# An antibody Fv against a Bacteroidota sorting domain

The starting design is an antibody Fv that sits across the strands and an adjoining loop of its target, a secretion system C-terminal sorting domain-containing protein from Bacteroidota. Every structure and binding effect described here is predicted by computation, not measured.

Target: MINIKNKEAEVCSLMVVDMNGRVCYETHLQPFDDLTLDISTLFRGIYTLIFKTTNTKLVQQIVKFW

Starting design: VH: QVQLVQSGAEVKKPGSSVKVSCKASGGDFSFDFTSWVRQAPGQGLEWMGGILAVNGVANYAQKFQGRVTITADESTSTAYMELSSLRSEDTAVYYCARADLESGTTQAAYWGRGTLVTVSS VL: DIQMTQSPSTLSASVGDRVTITCRASEGIDDYLAWYQQKPGKAPKLLIYKASTLLSGVPSRFSGSRSGTEFTLTISSLQPDDFATYYCQQISPRGVTFGGGTKVEIK

A model of the two together, with the target as the first chain:
């Protein structure tokens, strides 16, 4: 389980991308909204979270172990 | 409009290395996934690996693990593929291909024209 | 690695024929399968992604379908522009694999 908060005053887009370029999840978060992301069904590996607004791009790597 | 411009054809000797470039214009290079695909004469398509430019995370097909290095340079919007320990079987056209992740497409819609690499003694 | 078995390897057809090309995955790949068209001397062209979604600008005579691990590309009425080689491609956490290709030739 991963908790994600949109700390921006704009709608943000969120994508989860695997190492092969596959988009595993995408959604939008309203300003200041929260999301609990369930990664239990993802295959083990490295994933890139991409969080984007009109003025902000944030990237975070996550590693799914067994 | 996305365009991919690849470096020119190369002739190489066995045992050497080749580095092919792929310069992107248009779109957001940082959030693109760039793949490298090769095709030997008269043969099918073979995926070699790919990279997400924004964090430089590359993944490789097992066949090429240890011989291929894929990198990206955000400042020039250019991806690179380097293949080492070349053999005659590596003679092929090498394509770069780009998936626009923001469109929701997970497969590559944009392709370079290809770079012929000939490996001969 | 996931194996993609593409059949037939070569197909002879006439303009107007219904053409069917099949890819079978060795394991489950959900719907993460694409179809590409390639003409000699040219880069591949994406036709269909996510098993059945036509890329914008691709003629509606092309369609894709899935039944379990078997995926089908259908051309409902073959046109002169459709003589080409077709490839499927899968993306899964275990890797990325192309099928062996199907050359569609004039009968």

Numbering is sequential along each chain, and binder residues are marked VH or VL.

VH covers the strands. VH Leu101 rests on target Met15, Val17 and Val23, and VH Phe31 on target Ile50, Lys57 and Val59. VH Asp28 and Glu102 form salt bridges with target Lys57 and Lys52, respectively. The target loop from Met19 to Arg22 meets VH Phe33 and Asn59 along with CDR-L1 and CDR-L3, the last of which also reaches target Phe43.

## VH L101F and VL P93G

VH L101F with VL P93G gives a predicted gain. VH Phe101 keeps the leucine's partners and extends to target Ile50, plausibly covering this hydrophobic patch more fully. VL Gly93 gives up the proline's packing on target Arg22 and Phe43, while VL Tyr32 gains a hydrogen bond to that arginine. VH Glu102 loses its bridge to target Lys52. The credit cannot be divided, and both changes enter the reference, the best design so far.

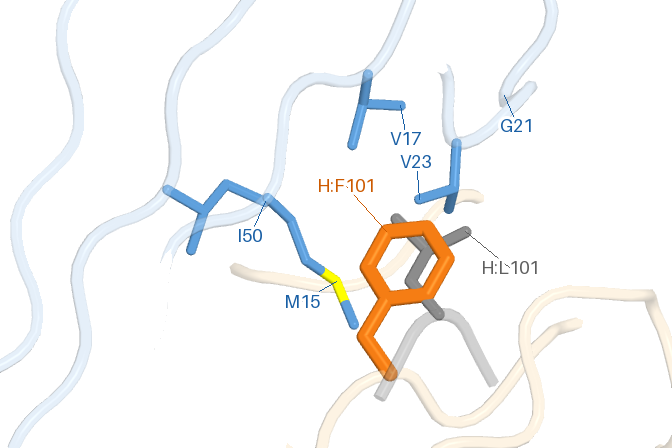
VH L101F beside target Met15, Val17, Val23 and Ile50, with the old side chain gray, the new one orange and target residues blue. These views use one predicted model apiece and draw its polar contacts as dashes; only those that persist from model to model count as bonds in the text.

## VL Y32N/G93K/V96I

The predicted effect of VL Y32N/G93K/V96I is strongly negative. VL Asn32 only grazes target Arg22, where tyrosine both packed and hydrogen bonded. VL Lys93 reaches target Phe43 but may bring unwelcome positive charge near the arginine. VL Ile96 meets target Asn20 as valine did.

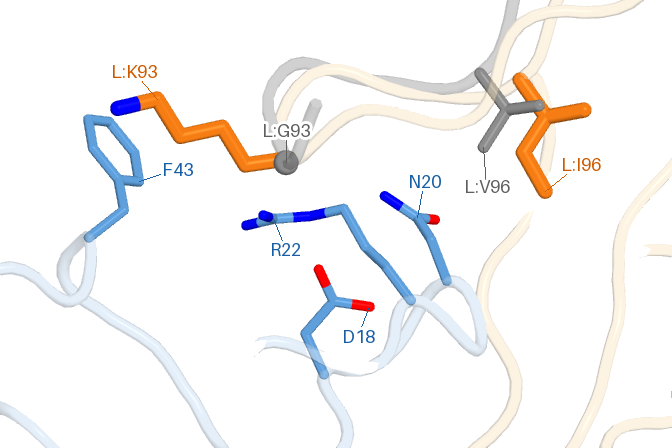
VL G93K/V96I with target Asp18, Asn20, Arg22 and Phe43.

## VH F31L/N59H/T106S

VH F31L/N59H/T106S brings a large predicted loss. VH Leu31 stays on target Lys57 but trades target Val59 for Ile50 and Lys52. VH His59 and Ser106 keep their predecessors' partners. The aromatic ring over target Val59 may matter, though the contacts hardly explain so large a drop.

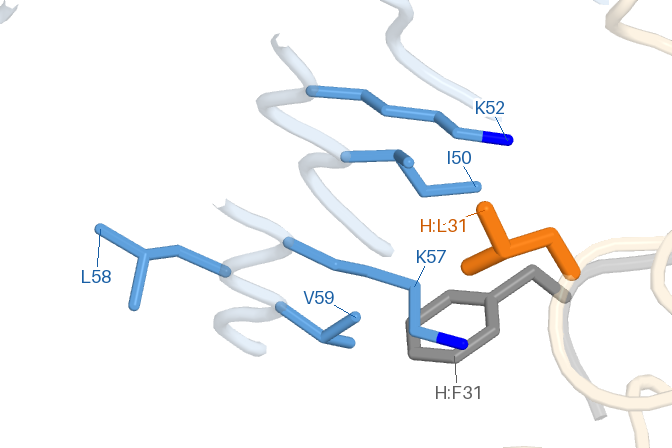
VH F31L among target Ile50, Lys52, Lys57 and Val59.

## VH D28I/N55H/T106Y

For VH D28I/N55H/T106Y, the predicted loss is large. The mutant cannot be placed reliably, so only the old contacts offer clues. Isoleucine cannot replace the salt bridge to target Lys57, histidine may disturb the hydrogen bond to target Thr48, and tyrosine could crowd target Val23.

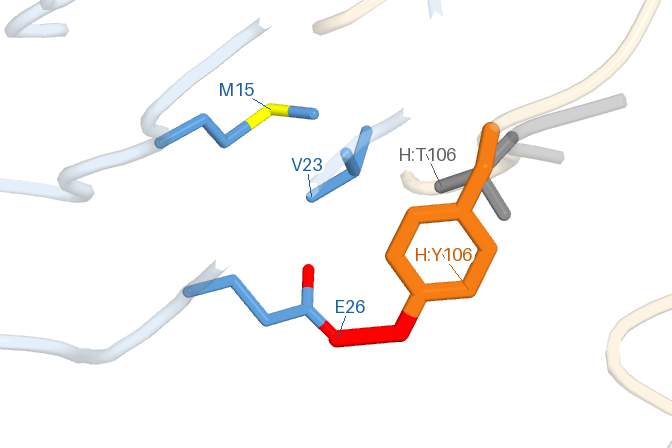
VH T106Y near target Met15, Val23 and Glu26.

## VH T106M and VL Y32M/R94Y

Combining VH T106M with VL Y32M/R94Y has a negative predicted effect. VH Met106 spreads onto target Val17 while VH Phe101 leaves it, suggesting competition for that surface. VL Met32 still lies against target Arg22 but lacks tyrosine's hydrogen bond. VL Tyr94 maintains contact with target Phe43.

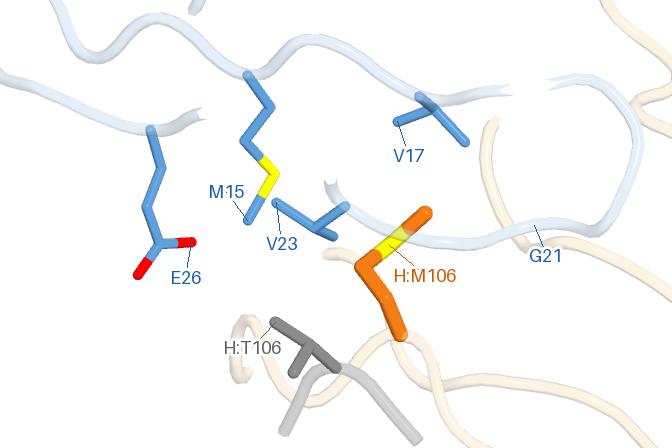
VH T106M with target Met15, Val17 and Val23.

## VH F33I and VL G93F

VH F33I paired with VL G93F produces a large predicted loss, and no dependable pose emerges. VH Phe33 lay along target Met19, Asn20 and Gly21, a stretch that may suit a flat ring better than branched isoleucine. Phenylalanine might also be too bulky where VL Gly93 skimmed the target.

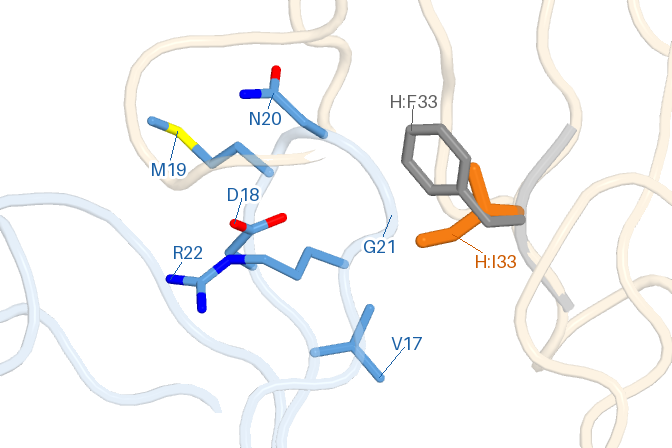
VH F33I, laid onto the reference pose, beside target Val17 through Arg22.

## VH T106G and VL S92A

With VH T106G and VL S92A, the predicted effect is negative. VH Gly106 has no side chain to rest on target Val23, and VL Ala92 loses the backbone hydrogen bond to target Arg22. New backbone bonds from VL Ile91 and Gly93 to target Asn20 apparently do not compensate.

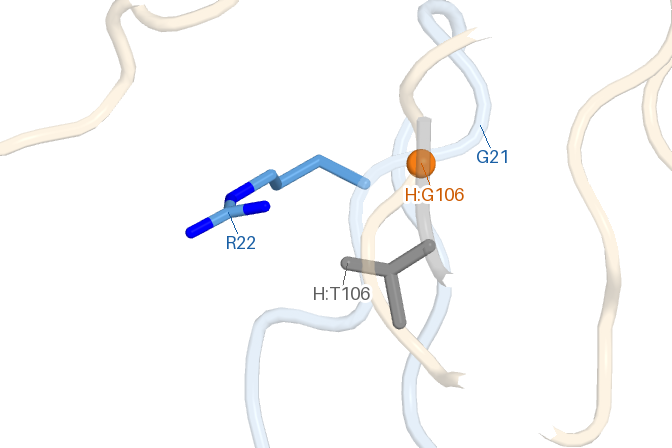
VH T106G near target Gly21 and Arg22, with the old binder laid onto the new pose.

## VH F101R and VL R94L/G95E

VH F101R plus VL R94L/G95E leads to a large predicted loss. The pose is uncertain, but arginine seems a poor match for the hydrophobic patch under VH Phe101. The VL changes could also contribute, altering a partner of target Phe43 and adding charge near target Asn20.

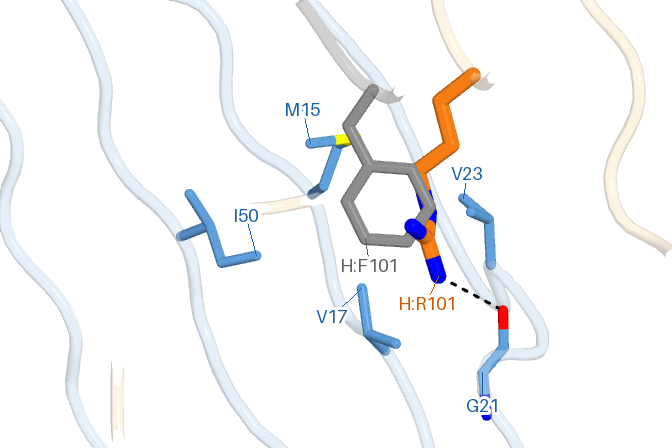
VH F101R with target Met15, Val17, Val23 and Ile50.

## VH L52F/N59S and VL S92F

The mutant carrying VH L52F/N59S and VL S92F shows a large predicted loss. VH Phe52 adds contact with target Val17, and VL Phe92 exchanges a backbone hydrogen bond for packing on target Arg22 and Phe43. VH Ser59 bonds to the backbone of target Met19, whereas asparagine bonded to target Asn20. That polar contact may be worth more than the added packing.

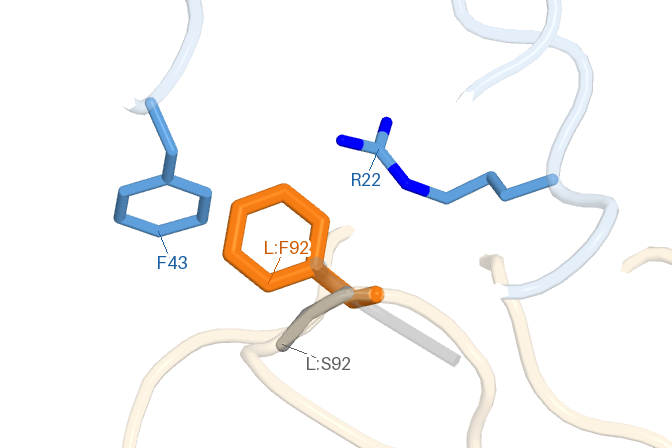
VL S92F beside target Arg22 and Phe43.

## VH E102D/T105I

VH E102D/T105I has a positive predicted effect. In the reference, VH Glu102 pairs with target Lys57 alone, while aspartate bridges target Lys52 as well. The shorter side chain seems to position its charge better between them. Neither residue at VH 105 makes a lasting target contact, though an indirect contribution is possible. VL Lys50 also gains a salt bridge to target Glu26. Both changes join the reference.

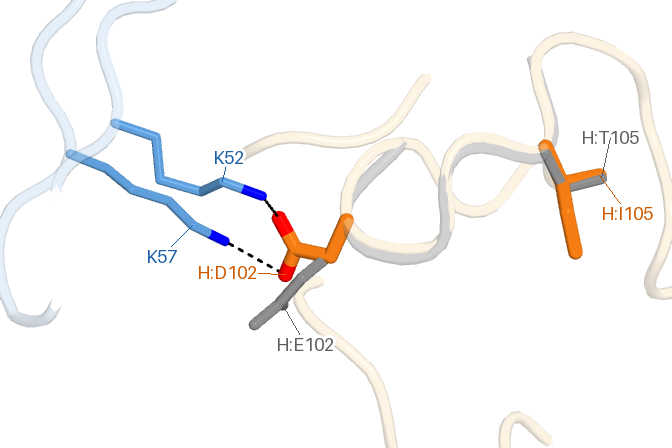
VH E102D/T105I with target Lys52 and Lys57.

## VH F33I/T106A and VL V96N

Making VH F33I/T106A together with VL V96N gives a large predicted loss and leaves the placement unresolved. The replaced side chains all packed along the target loop between Met19 and Val23. This second setback involving VH F33I suggests the ring matters, although that change is never tested alone.

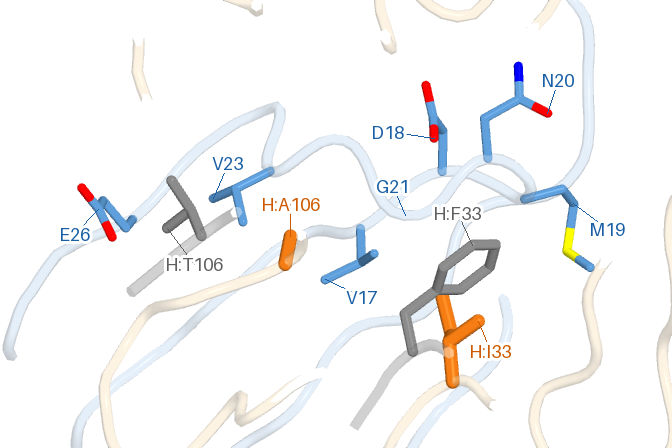
VH F33I/T106A near target Met19, Asn20, Gly21 and Val23.

## VH D28L/N55R and VL S92L

For VH D28L/N55R with VL S92L, the predicted effect is strongly negative. VH Arg55 keeps the hydrogen bond to target Thr48 and adds one to target Gln61. However, VH Leu28 cannot form a salt bridge with target Lys57, and VH Asp102 loses its own, so that lysine's unpaired charge is a plausible cost. VL Leu92 also drops the backbone bond to target Arg22.

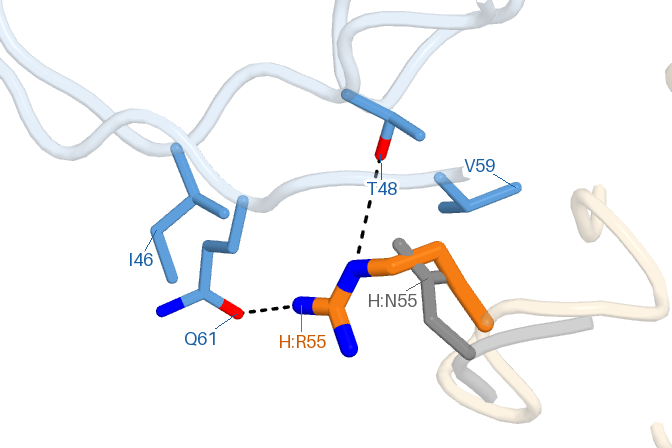
VH N55R among target Ile46, Thr48, Val59 and Gln61.

## VH F101L/D102E

VH F101L/D102E restores two starting residues, at a large predicted loss. VH Leu101 holds only target Met15, and VH Glu102 merely brushes target Lys52 and Lys57. Because VH Ile105 and VL Gly93 remain, this supports the value of VH Phe101 and Asp102 as a pair, without separating them.

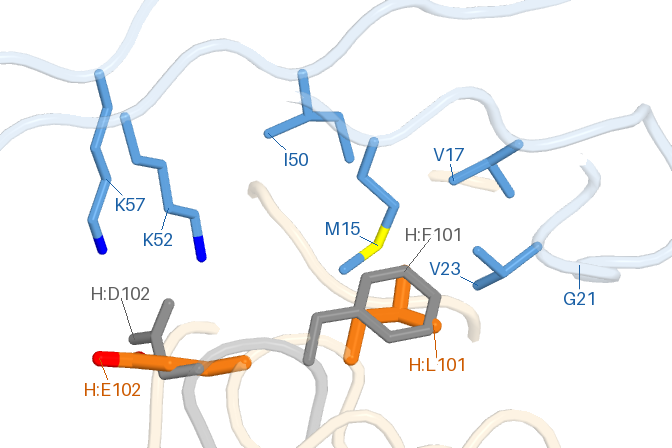
VH F101L/D102E with target Met15, Val17, Val23, Ile50, Lys52 and Lys57.

## VH L52V/F101Y

VH L52V/F101Y has a strongly negative predicted effect. The shorter VH Val52 nearly loses touch with target Thr48. VH Tyr101 keeps the phenylalanine's partners, but its hydroxyl may be costly to bury among them. Either change could be responsible.

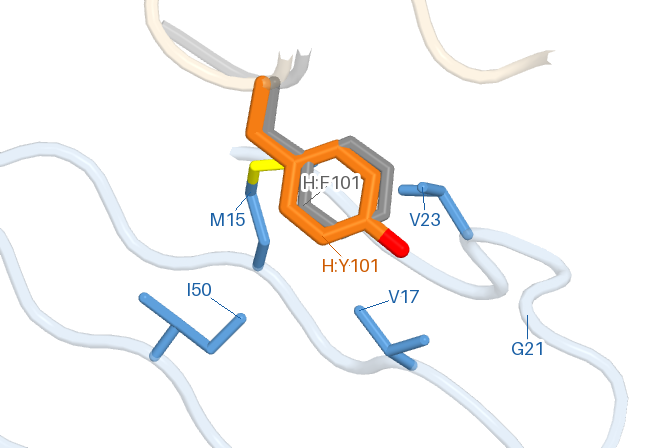
VH F101Y against target Met15, Val17, Val23 and Ile50.

## VH A58T/A99I and VL R94Y

VH A58T/A99I with VL R94Y yields a predicted gain. VL Tyr94 replaces arginine against target Phe43, a reasonable aromatic pairing, although it also appeared in a mutant with a predicted loss. VH Thr58 and Ile99 only graze target Met19 and Gly21, respectively.

The benefit may be partly indirect: VH Phe101 now reaches target Gly21, VL Tyr32 hydrogen bonds to the backbone of target Val23, and the VL Ser92 backbone bonds to target Asn20. VH Thr106, meanwhile, leaves target Val23. All three changes pass into the reference.

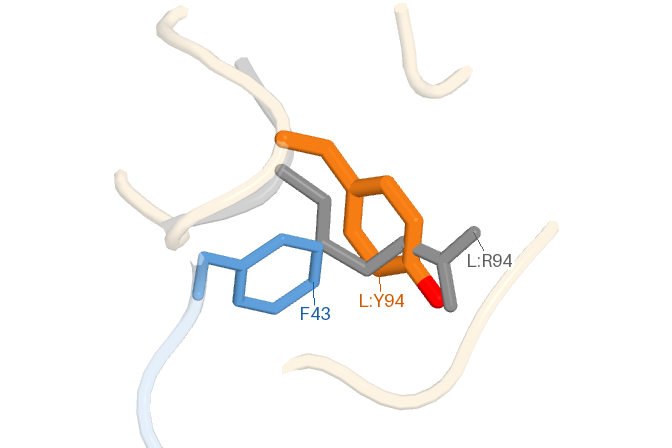
VL R94Y beside target Phe43.

## VH Q107H/A108P

The predicted effect of VH Q107H/A108P is roughly neutral. Neither position engages the target consistently before or after, which fits the result, and the reference stands.

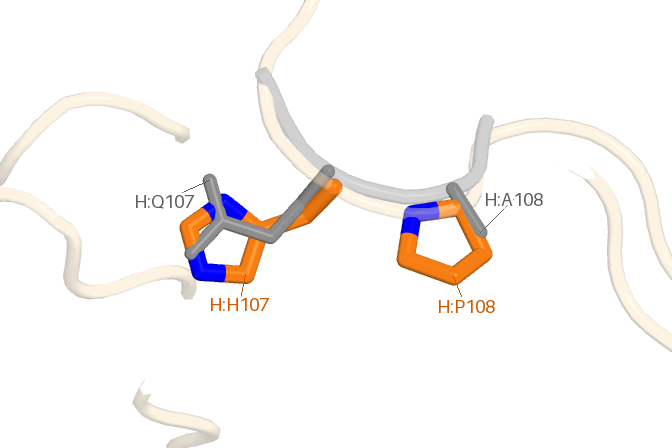
VH Q107H/A108P, with no target residue close enough to draw.

## The final design

The best design carries VH A58T/A99I/L101F/E102D/T105I and VL P93G/R94Y. It shows a large predicted gain over the start, with a confidently modelled interface.

Final design: VH: QVQLVQSGAEVKKPGSSVKVSCKASGGDFSFDFTSWVRQAPGQGLEWMGGILAVNGVTNYAQKFQGRVTITADESTSTAYMELSSLRSEDTAVYYCARIDFDSGITQAAYWGRGTLVTVSS VL: DIQMTQSPSTLSASVGDRVTITCRASEGIDDYLAWYQQKPGKAPKLLIYKASTLLSGVPSRFSGSRSGTEFTLTISSLQPDDFATYYCQQISGYGVTFGGGTKVEIK

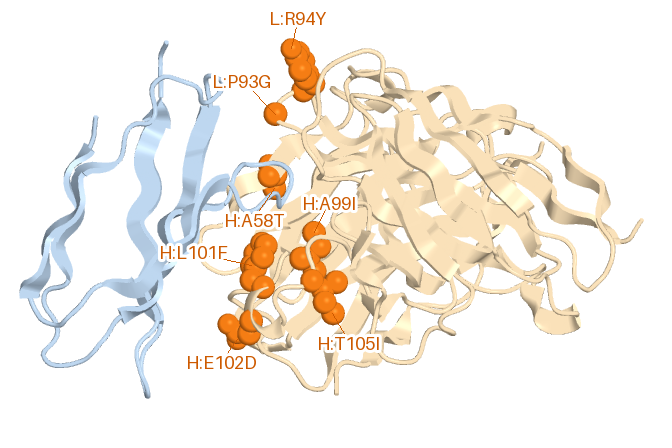
The final complex, with the target pale blue, the binder pale orange and side chains that differ from the start as orange spheres.

## What this target wants from a binder

The predictions most clearly favor phenylalanine at VH 101, over target Met15, Val17, Val23 and Ile50, together with a short acid at VH 102 for target Lys52 and Lys57. VH Asp28 supplies further negative charge at the latter lysine.

Other preferences are less certain because the changes came in groups. They point to aromatic rings at VH 31 for target Val59, VH 33 for target Met19 to Gly21, VL 32 for target Arg22 and perhaps VL 94 for target Phe43. They also support keeping VH Leu52 and Asn55 on target Thr48, with VH Asn59 and VL Ser92 hydrogen bonding to target Asn20.

The predictions argue against charge or a hydroxyl at VH 101, removing the acids that face the lysines, and adding bulk at the expense of hydrogen bonds to the target loop.